Biochemist: The site's most distinctive residue is a tyrosine on a helix of our target, a bacterial MPN domain-containing protein. Loops nearby supply proline, tryptophan and acidic side chains.

The target sequence: MLSLERRYVDEVIAHAREDAPNECCGIIAGRDGRPTQLYRAVNAEASPYRYNVDPKDLLRIYRDLDNHGWDVLAIYHSHTHTEAYPSPTDVSLAAWPEAYYLIVSLADEAKPVLRAFRIQDGRVTEHELQVVDDAGAHLDAAR

The starting binder, a nanobody: DVQLQASGGGSVQAGGSLRLSCVASQNLSIFFELGWYRQVPGSQRERVALIVKEYTLYAGSVEGRFTISRDNAKNSIYLQMNNLKPEDSAVYYCRAMGKNDYWGQGTQVTVSS

Here is the predicted structure of the unmutated complex.
Amino acid sequence: MLSLERRYVDEVIAHAREDAPNECCGIIAGRDGRPTQLYRAVNAEASPYRYNVDPKDLLRIYRDLDNHGWDVLAIYHSHTHTEAYPSPTDVSLAAWPEAYYLIVSLADEAKPVLRAFRIQDGRVTEHELQVVDDAGAHLDAAR
Amino acid sequence: DVQLQASGGGSVQAGGSLRLSCVASQNLSIFFELGWYRQVPGSQRERVALIVKEYTLYAGSVEGRFTISRDNAKNSIYLQMNNLKPEDSAVYYCRAMGKNDYWGQGTQVTVSS
């Protein structure tokens, strides 16, 4: 189960909308399974069909994580035309087996869908996304 | 399929030097990230040195002592480790990530005081 305060969910959706029709991407840092920071990243592919984190952004993010003792809690990206499920390319490029893969779909731009997964040894498993308010109170599952 | 073969580990006295090598079975140009990680038993794997395109990153604890490099003609990644300290003792893993993520088998570095 991935628990995110609403502000993180809102930021992921906002980023996805701002970058559309290109896929957006970024990293949510964490400590002990709790989110600590969201980093928007540049999609180096500049593509509506795939993403690749900009190398300068990735190295900057890694340095900041190391300086704070944070880990990669989730990698997020958007699908601008398809459902919120990892593509074959997403699975083949998965490099963080202990992180959540958070995918926002804008296939219906009026009703974004967020889903959380883990990708381990080429296997996709879906995990519950629990959205909590910014004070940590439980809210409805991701919309 | 890509194979990564790590070598060059060993035992040295503090203040000594070692050079790690990692040979890939494929052209390095297909990878987005190349790097070295290390792990002490019971701890999480730690980033040591990375190359992403023309940019490099070093862990603060090794900056100024370690140098990562690549030789595309030999499909090889290197880690030159100078002024080694006992806290540098770990299993060192090379990594090559692109469309797929590949890890070397590891090479042990042991630094005695």

Structural biologist: Every structure and binding effect here is a computational prediction, not a measurement. Numbering runs sequentially along each chain rather than following an antibody scheme. Replacements are always in the binder, and each round is compared with the template, the best design so far.

Biochemist: Binder F32 rests on target L58, M97 on target A95, and D101 has no steady partner. Does F32P+M97L+D101S make the binder less effective?

Structural biologist: No, it is predicted to be about equally effective, so the template stays. P32 only grazes target A95, L97 lies against target P97, and S101 brushes target P97 and E98. Small gains and losses may cancel.

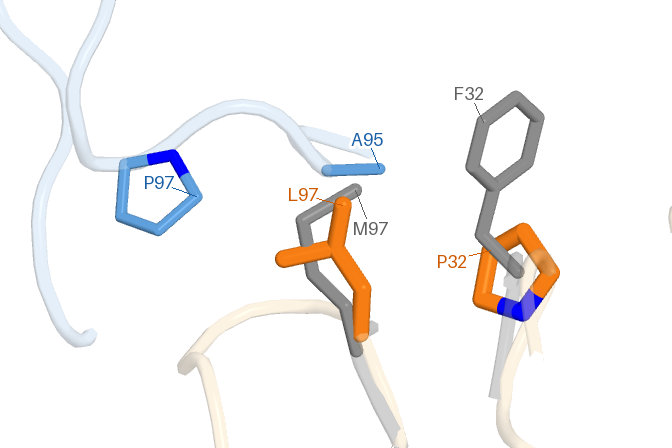
F32P and M97L near target A95 and P97, the old binder overlaid on the new pose, with old side chains gray, new ones orange and target residues blue. Here and below, any dashes link polar atoms that lie close in one sampled model; a bond that most other predictions lack is treated as absent in the text.

Biochemist: Binder E33 grazes target Y62, the helix tyrosine, while G98 has no steady contact. True or false: E33Y+G98N changes predicted binding very little.

Structural biologist: False; predicted binding deteriorates sharply, and no reliable pose emerges. Both side chains grow, so crowding is plausible, but I cannot say where.

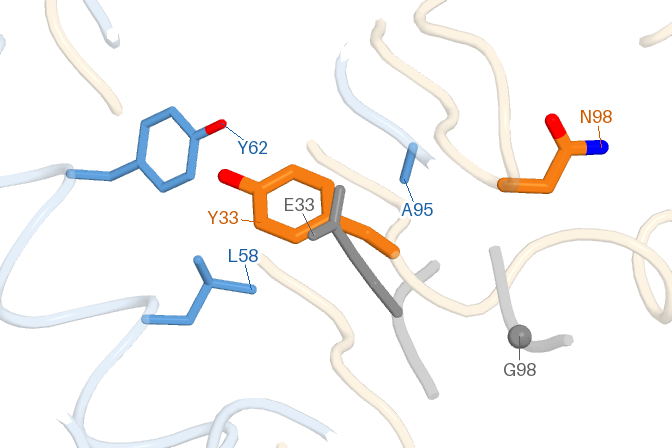
E33Y and G98N with target L58, Y62 and A95.

Biochemist: Binder F32 sits on target L58, K53 on target P55, and R95 has no steady partner. How would F32N+K53S+R95Y fare?

Structural biologist: Worse than the template in the prediction, with no trustworthy pose. Small polar residues may cover that leucine and proline poorly, though R95Y could also contribute.

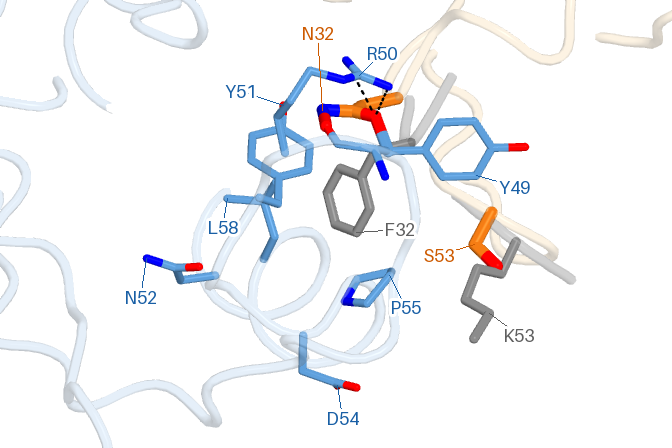
F32N and K53S with target residues including P55 and L58.

Biochemist: Binder S29, E54 and D101 all lack steady target contacts. Does S29F+E54D+D101S weaken predicted binding?

Structural biologist: No, the prediction is stronger binding, and this becomes the template. F29 and D54 remain without partners, but S101 packs against target P97. Binder R95 gains a salt bridge to target E98, and E33 settles on target Y62. Removing a negative charge near that target glutamate may help, although D101S brings no net gain in its earlier combination.

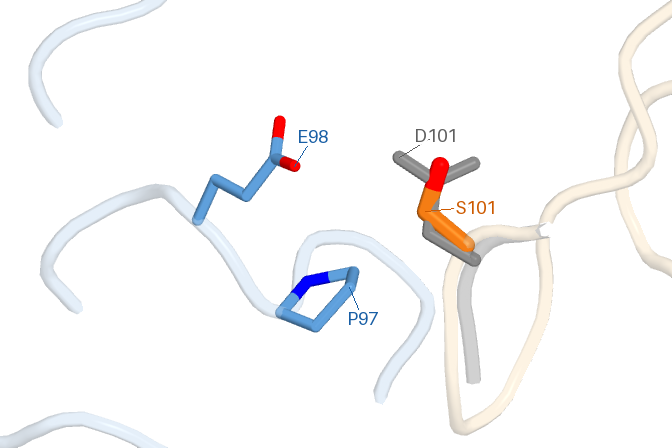
D101S beside target P97 and E98, the old binder overlaid on the new pose.

Biochemist: Binder F32 now covers target L58, A95 and W96, L50 meets target Y62, and S101 meets target P97. True or false: F32L+L50D+S101P makes little difference.

Structural biologist: False; computed binding falls steeply, leaving no dependable pose. Aspartate could bury a charge against the tyrosine ring, leucine offers less surface than phenylalanine, and proline constrains the backbone. Any might be responsible.

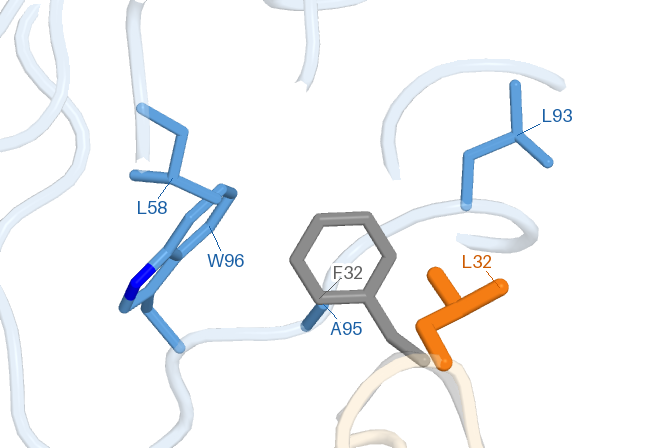
F32L with target L58, L93, A95 and W96, the variant overlaid on the earlier pose.

Biochemist: Binder E33 packs against and hydrogen-bonds to target Y62, while K99 skims target S92, A94 and D121. What would E33Q+K99R do?

Structural biologist: It is predicted to bind better, and it becomes the template. Q33 keeps both tyrosine interactions without carrying a charge. R99 lies against target D121, forming a salt bridge and a backbone-to-backbone hydrogen bond. That new attachment is an appealing explanation, but the two replacements are not separated.

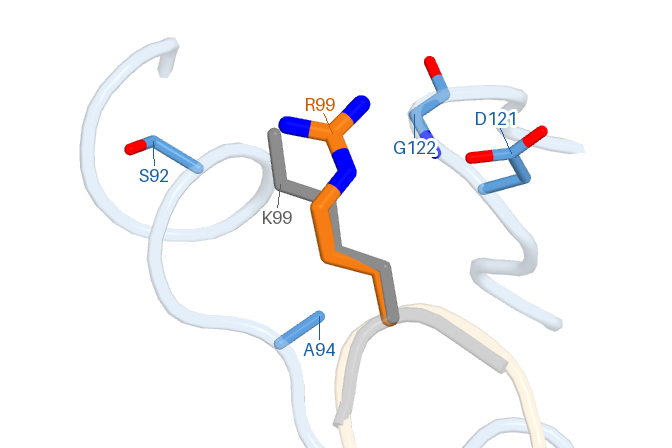
K99R with target S92, A94, D121 and G122.

Biochemist: Binder F32 still spans target L58, A95 and W96, and S101 hydrogen-bonds to target E98. Is F32V+S101I less effective?

Structural biologist: Yes, far less in the prediction. V32 reaches only target A95. I101 touches target P97 and E98 but has no hydroxyl to offer, and binder R99 loses its packing on target D121. Less nonpolar coverage and a missing hydrogen bond probably add up.

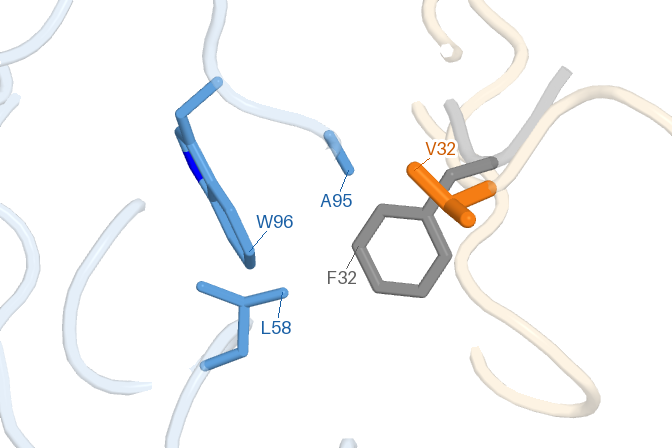
F32V with target L58, A95 and W96.

Biochemist: Binder L28 has no steady contact, Y55 lies across target P55, K56 and L59, and N100 packs on and hydrogen-bonds to target D121. True or false: L28I+Y55E+N100S hardly alters modelled binding.

Structural biologist: False; modelled binding improves, and all three carry forward into the template. I28 still has no partner, and S100 merely brushes target P97 and D121. E55 keeps the same three neighbors as the tyrosine. Its negative charge may suit target K56, though no salt bridge appears.

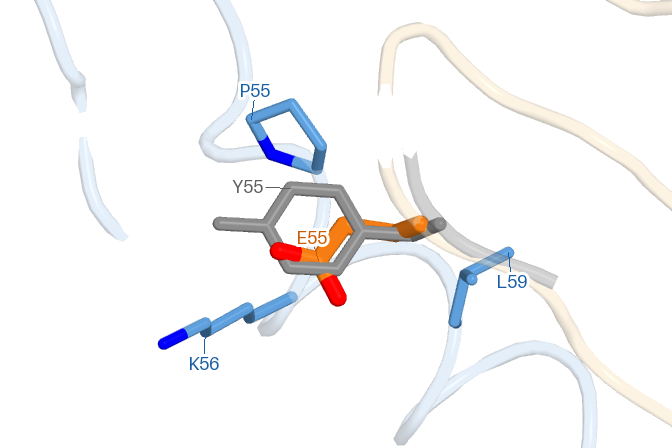
Y55E with target P55, K56 and L59.

Biochemist: Neither F31 nor L34 of the binder steadily touches the target. How would F31V+L34A compare?

Structural biologist: It is expected to be on par, so the template stands. The smaller residues make no steady contacts either. Binder F32 loses its packing, while R99 gains a salt bridge and a hydrogen bond to target D121, perhaps compensating.

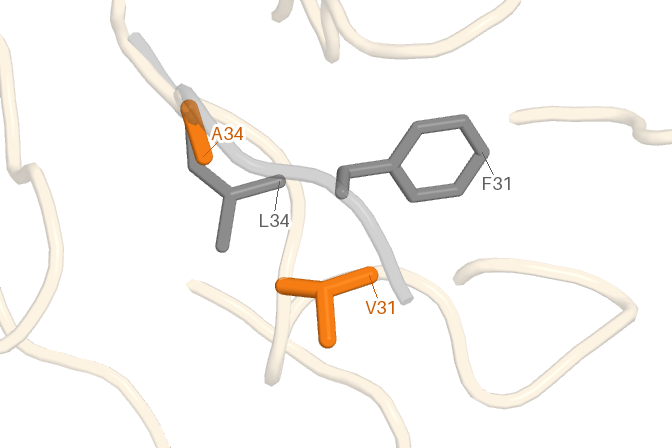
F31V and L34A, with no target residue close enough to draw.

Biochemist: Binder I30, L34 and Y58 also lack steady partners. Does I30D+L34A+Y58V impair computed binding?

Structural biologist: No, predicted binding is about the same, and the template is unchanged. Of the three, only V58 even grazes the target, at R63. Binder F32 again loses its packing, but Q33 gains target W96 and a hydrogen bond to the backbone of target A95. L34A, common to both rounds, may shift CDR1 from beneath.

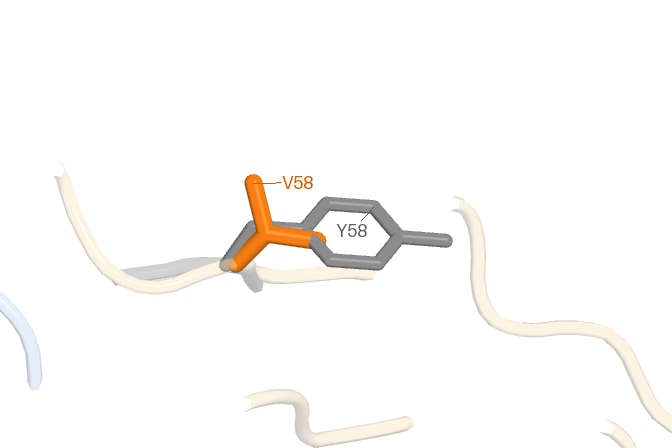
Y58V, with no target residue close enough to draw.

Biochemist: Binder Q33 packs on and hydrogen-bonds to target Y62, E55 covers target P55, K56 and L59, and S101 bonds to target E98. True or false: Q33E+E55Y+S101D, restoring three starting residues, matters little.

Structural biologist: False; binding is expected to deteriorate greatly. E33 keeps only the hydrogen bond, Y55 misses target L59, and D101 rests on target P97. Binder R95 loses its salt bridge to target E98, consistent with an acid at binder position 101 disturbing that pairing.

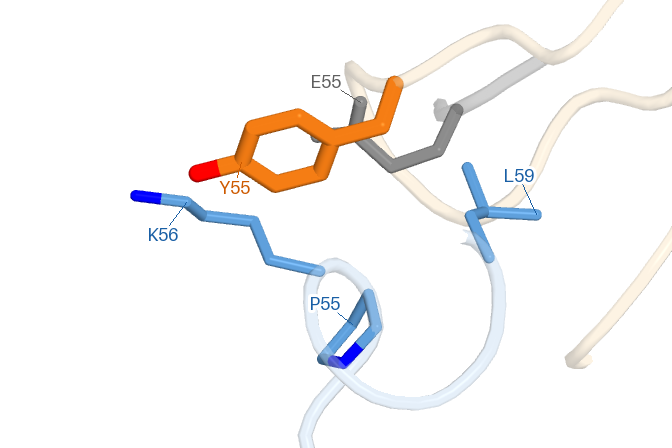
E55Y with target P55, K56 and L59.

Biochemist: Binder E55 has those same three neighbors, M97 lies on target W96 and P97, and R99 holds target D121. Where would E55Y+M97L+R99N leave us?

Structural biologist: Worse off, by prediction. Y55 again misses target L59, and L97 keeps only the proline. N99 hydrogen-bonds to the backbone at target A94 and D121 but no longer packs on the aspartate, and binder S101 loses its bond to target E98. Extra backbone bonds apparently cannot offset those losses.

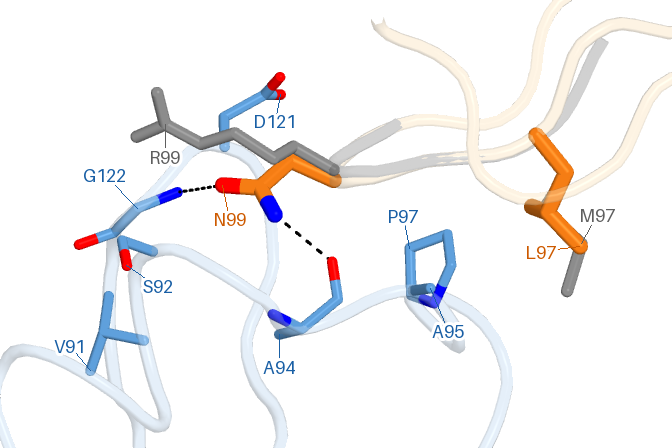
R99N and M97L with target residues including A94, P97 and D121.

Biochemist: Binder L50 touches target Y62, R95 pairs with target E98, and M97 covers target W96 and P97. Does L50F+R95N+M97F reduce expected binding?

Structural biologist: Yes, the predicted drop is large, and no convincing pose remains. Asparagine cannot form the salt bridge, and rigid rings may fit badly where leucine and flexible methionine sit.

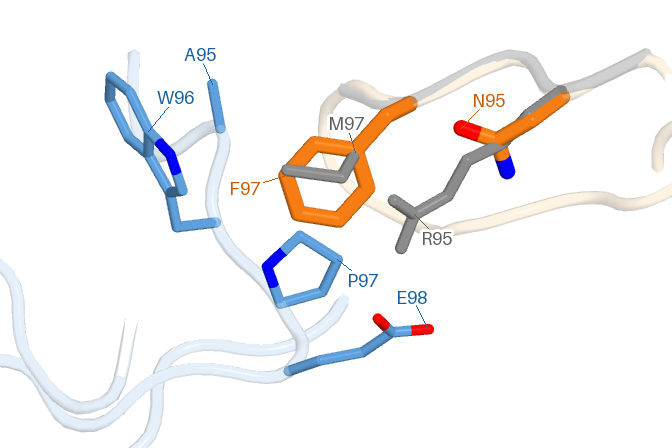
M97F and R95N with target A95, W96, P97 and E98, the variant overlaid on the earlier pose.

Biochemist: Binder L50 leans on target Y62, T56 skims target L59, and S100 skims target P97 and D121. True or false: L50M+T56L+S100I leaves predicted binding much as it is.

Structural biologist: False; computed binding is much poorer. M50 and L56 keep their predecessors' contacts, and I100 packs on target D121. However, binder L57 leaves target Y62, M97 leaves target P97, and S101 loses its bond to target E98. A greasy side chain against aspartate may displace CDR3, though nothing isolates it.

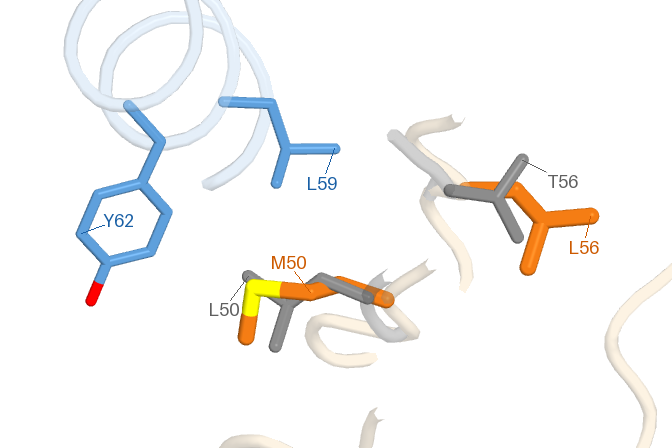
L50M and T56L with target L59 and Y62.

Biochemist: Binder L57 nestles among target L59, Y62 and R63, and G98 lightly touches the target loop from A94 to P97. How would L57Y+G98N do?

Structural biologist: It is predicted to do far worse. Y57 keeps those neighbors and adds a hydrogen bond to target D66, while N98 grazes target L93 and A95. Binder F32, Q33 and M97 each lose a packing contact. I suspect a side chain at the glycine's position pushes the surfaces apart.

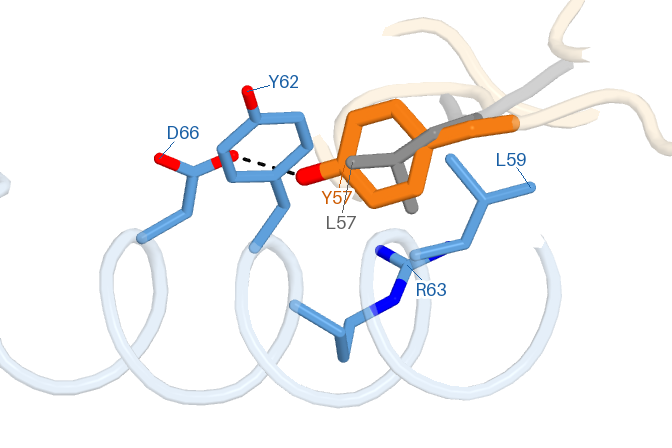
L57Y with target L59, Y62, R63 and D66.

Biochemist: Binder G98 borders that same loop, and S100 brushes target P97 and D121. Is G98Y+S100Y expected to make a poorer binder?

Structural biologist: Yes, much poorer by prediction. Y98 just reaches target L93, and Y100 finds no steady partner. Binder R99 loses its backbone bond to target D121, and F32 and M97 lose some packing. The rings probably prevent CDR3 from lying close.

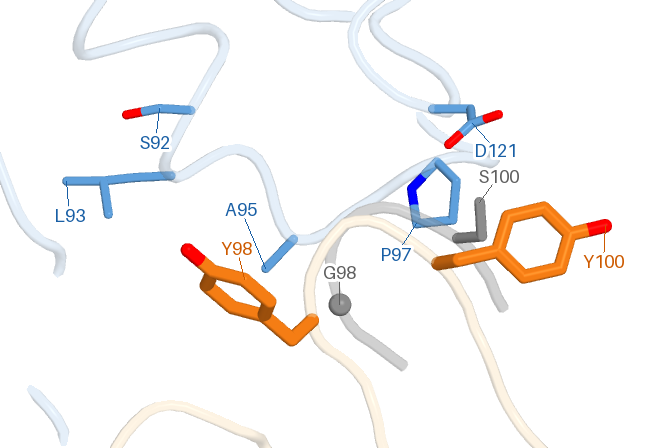
G98Y and S100Y with target S92, L93, A95, P97 and D121.

Biochemist: Binder Q33 bonds to and packs on target Y62, and E55 lies over target P55, K56 and L59. True or false: Q33I+E55R has little effect.

Structural biologist: False; predicted binding deteriorates severely, with no credible pose. Isoleucine cannot supply the side-chain hydrogen bond, and arginine would put positive charge beside a target lysine. Either could hurt.

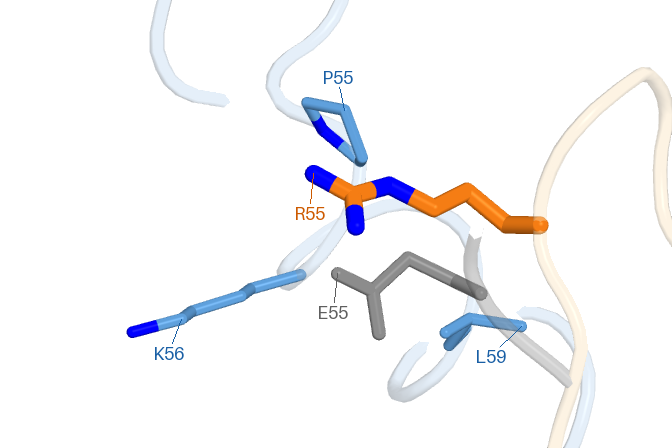
E55R with target P55, K56 and L59.

Biochemist: Binder T56 grazes target L59, and G98 skirts target A94 through P97. Were the binder to carry T56M+G98V, how would it fare?

Structural biologist: Far worse than the template, as modelled. M56 still only grazes the leucine, while V98 skims target S92 through A95. Binder R99 shifts toward target S92 and A94, losing its packing on target D121, and M97 and S101 lose their hold on target P97 and E98, respectively. Again, the site seems to lack room for more than glycine.

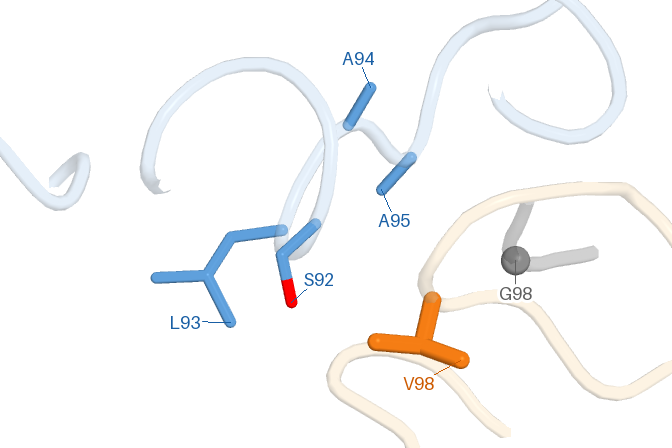
G98V with target S92, L93, A94 and A95.

Biochemist: Which design comes out best overall?

Structural biologist: The one carrying L28I+S29F+E33Q+E54D+Y55E+K99R+N100S+D101S. It is predicted to bind far better than the start, with a confidently modelled interface.

Its sequence: DVQLQASGGGSVQAGGSLRLSCVASQNIFIFFQLGWYRQVPGSQRERVALIVKDETLYAGSVEGRFTISRDNAKNSIYLQMNNLKPEDSAVYYCRAMGRSSYWGQGTQVTVSS

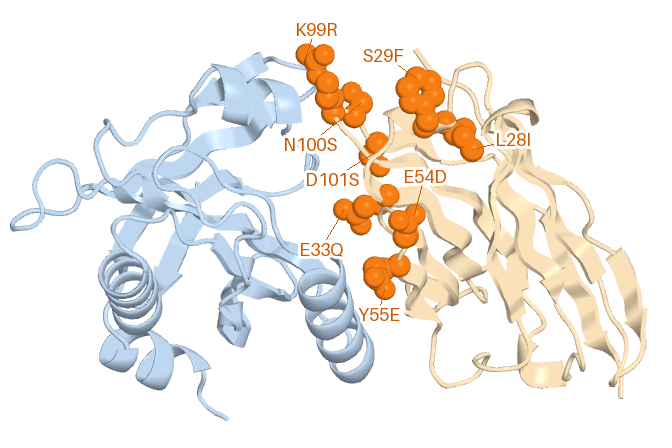
The whole final complex, target pale blue and binder pale orange, with side chains that differ from the start as orange spheres.

Biochemist: So what does this target want from a binder?

Structural biologist: The predictions favor covering two neighboring surfaces, though grouped replacements leave individual credit uncertain. On the helix, target Y62 is enclosed by binder L50 and L57, hydrogen-bonding Q33, and framework R47, which also pairs with target D66. Binder V52, K53 and acidic E55 cover the end around target P55. Aromatic F32 bridges to the loop at target A95 and W96, although other contacts can apparently compensate for its packing.

Along the target loops, they favor flexible binder M97 on target W96 and P97, positive R95 and hydroxyl-bearing S101 at target E98, and R99 against target D121. Binder position 98 seems best as glycine, and 100 as something small and polar. They disfavor combinations that add bulk at those two positions, replace binder L50, remove hydrogen bonding at binder 33 or 101, or put like charges beside target K56 or E98.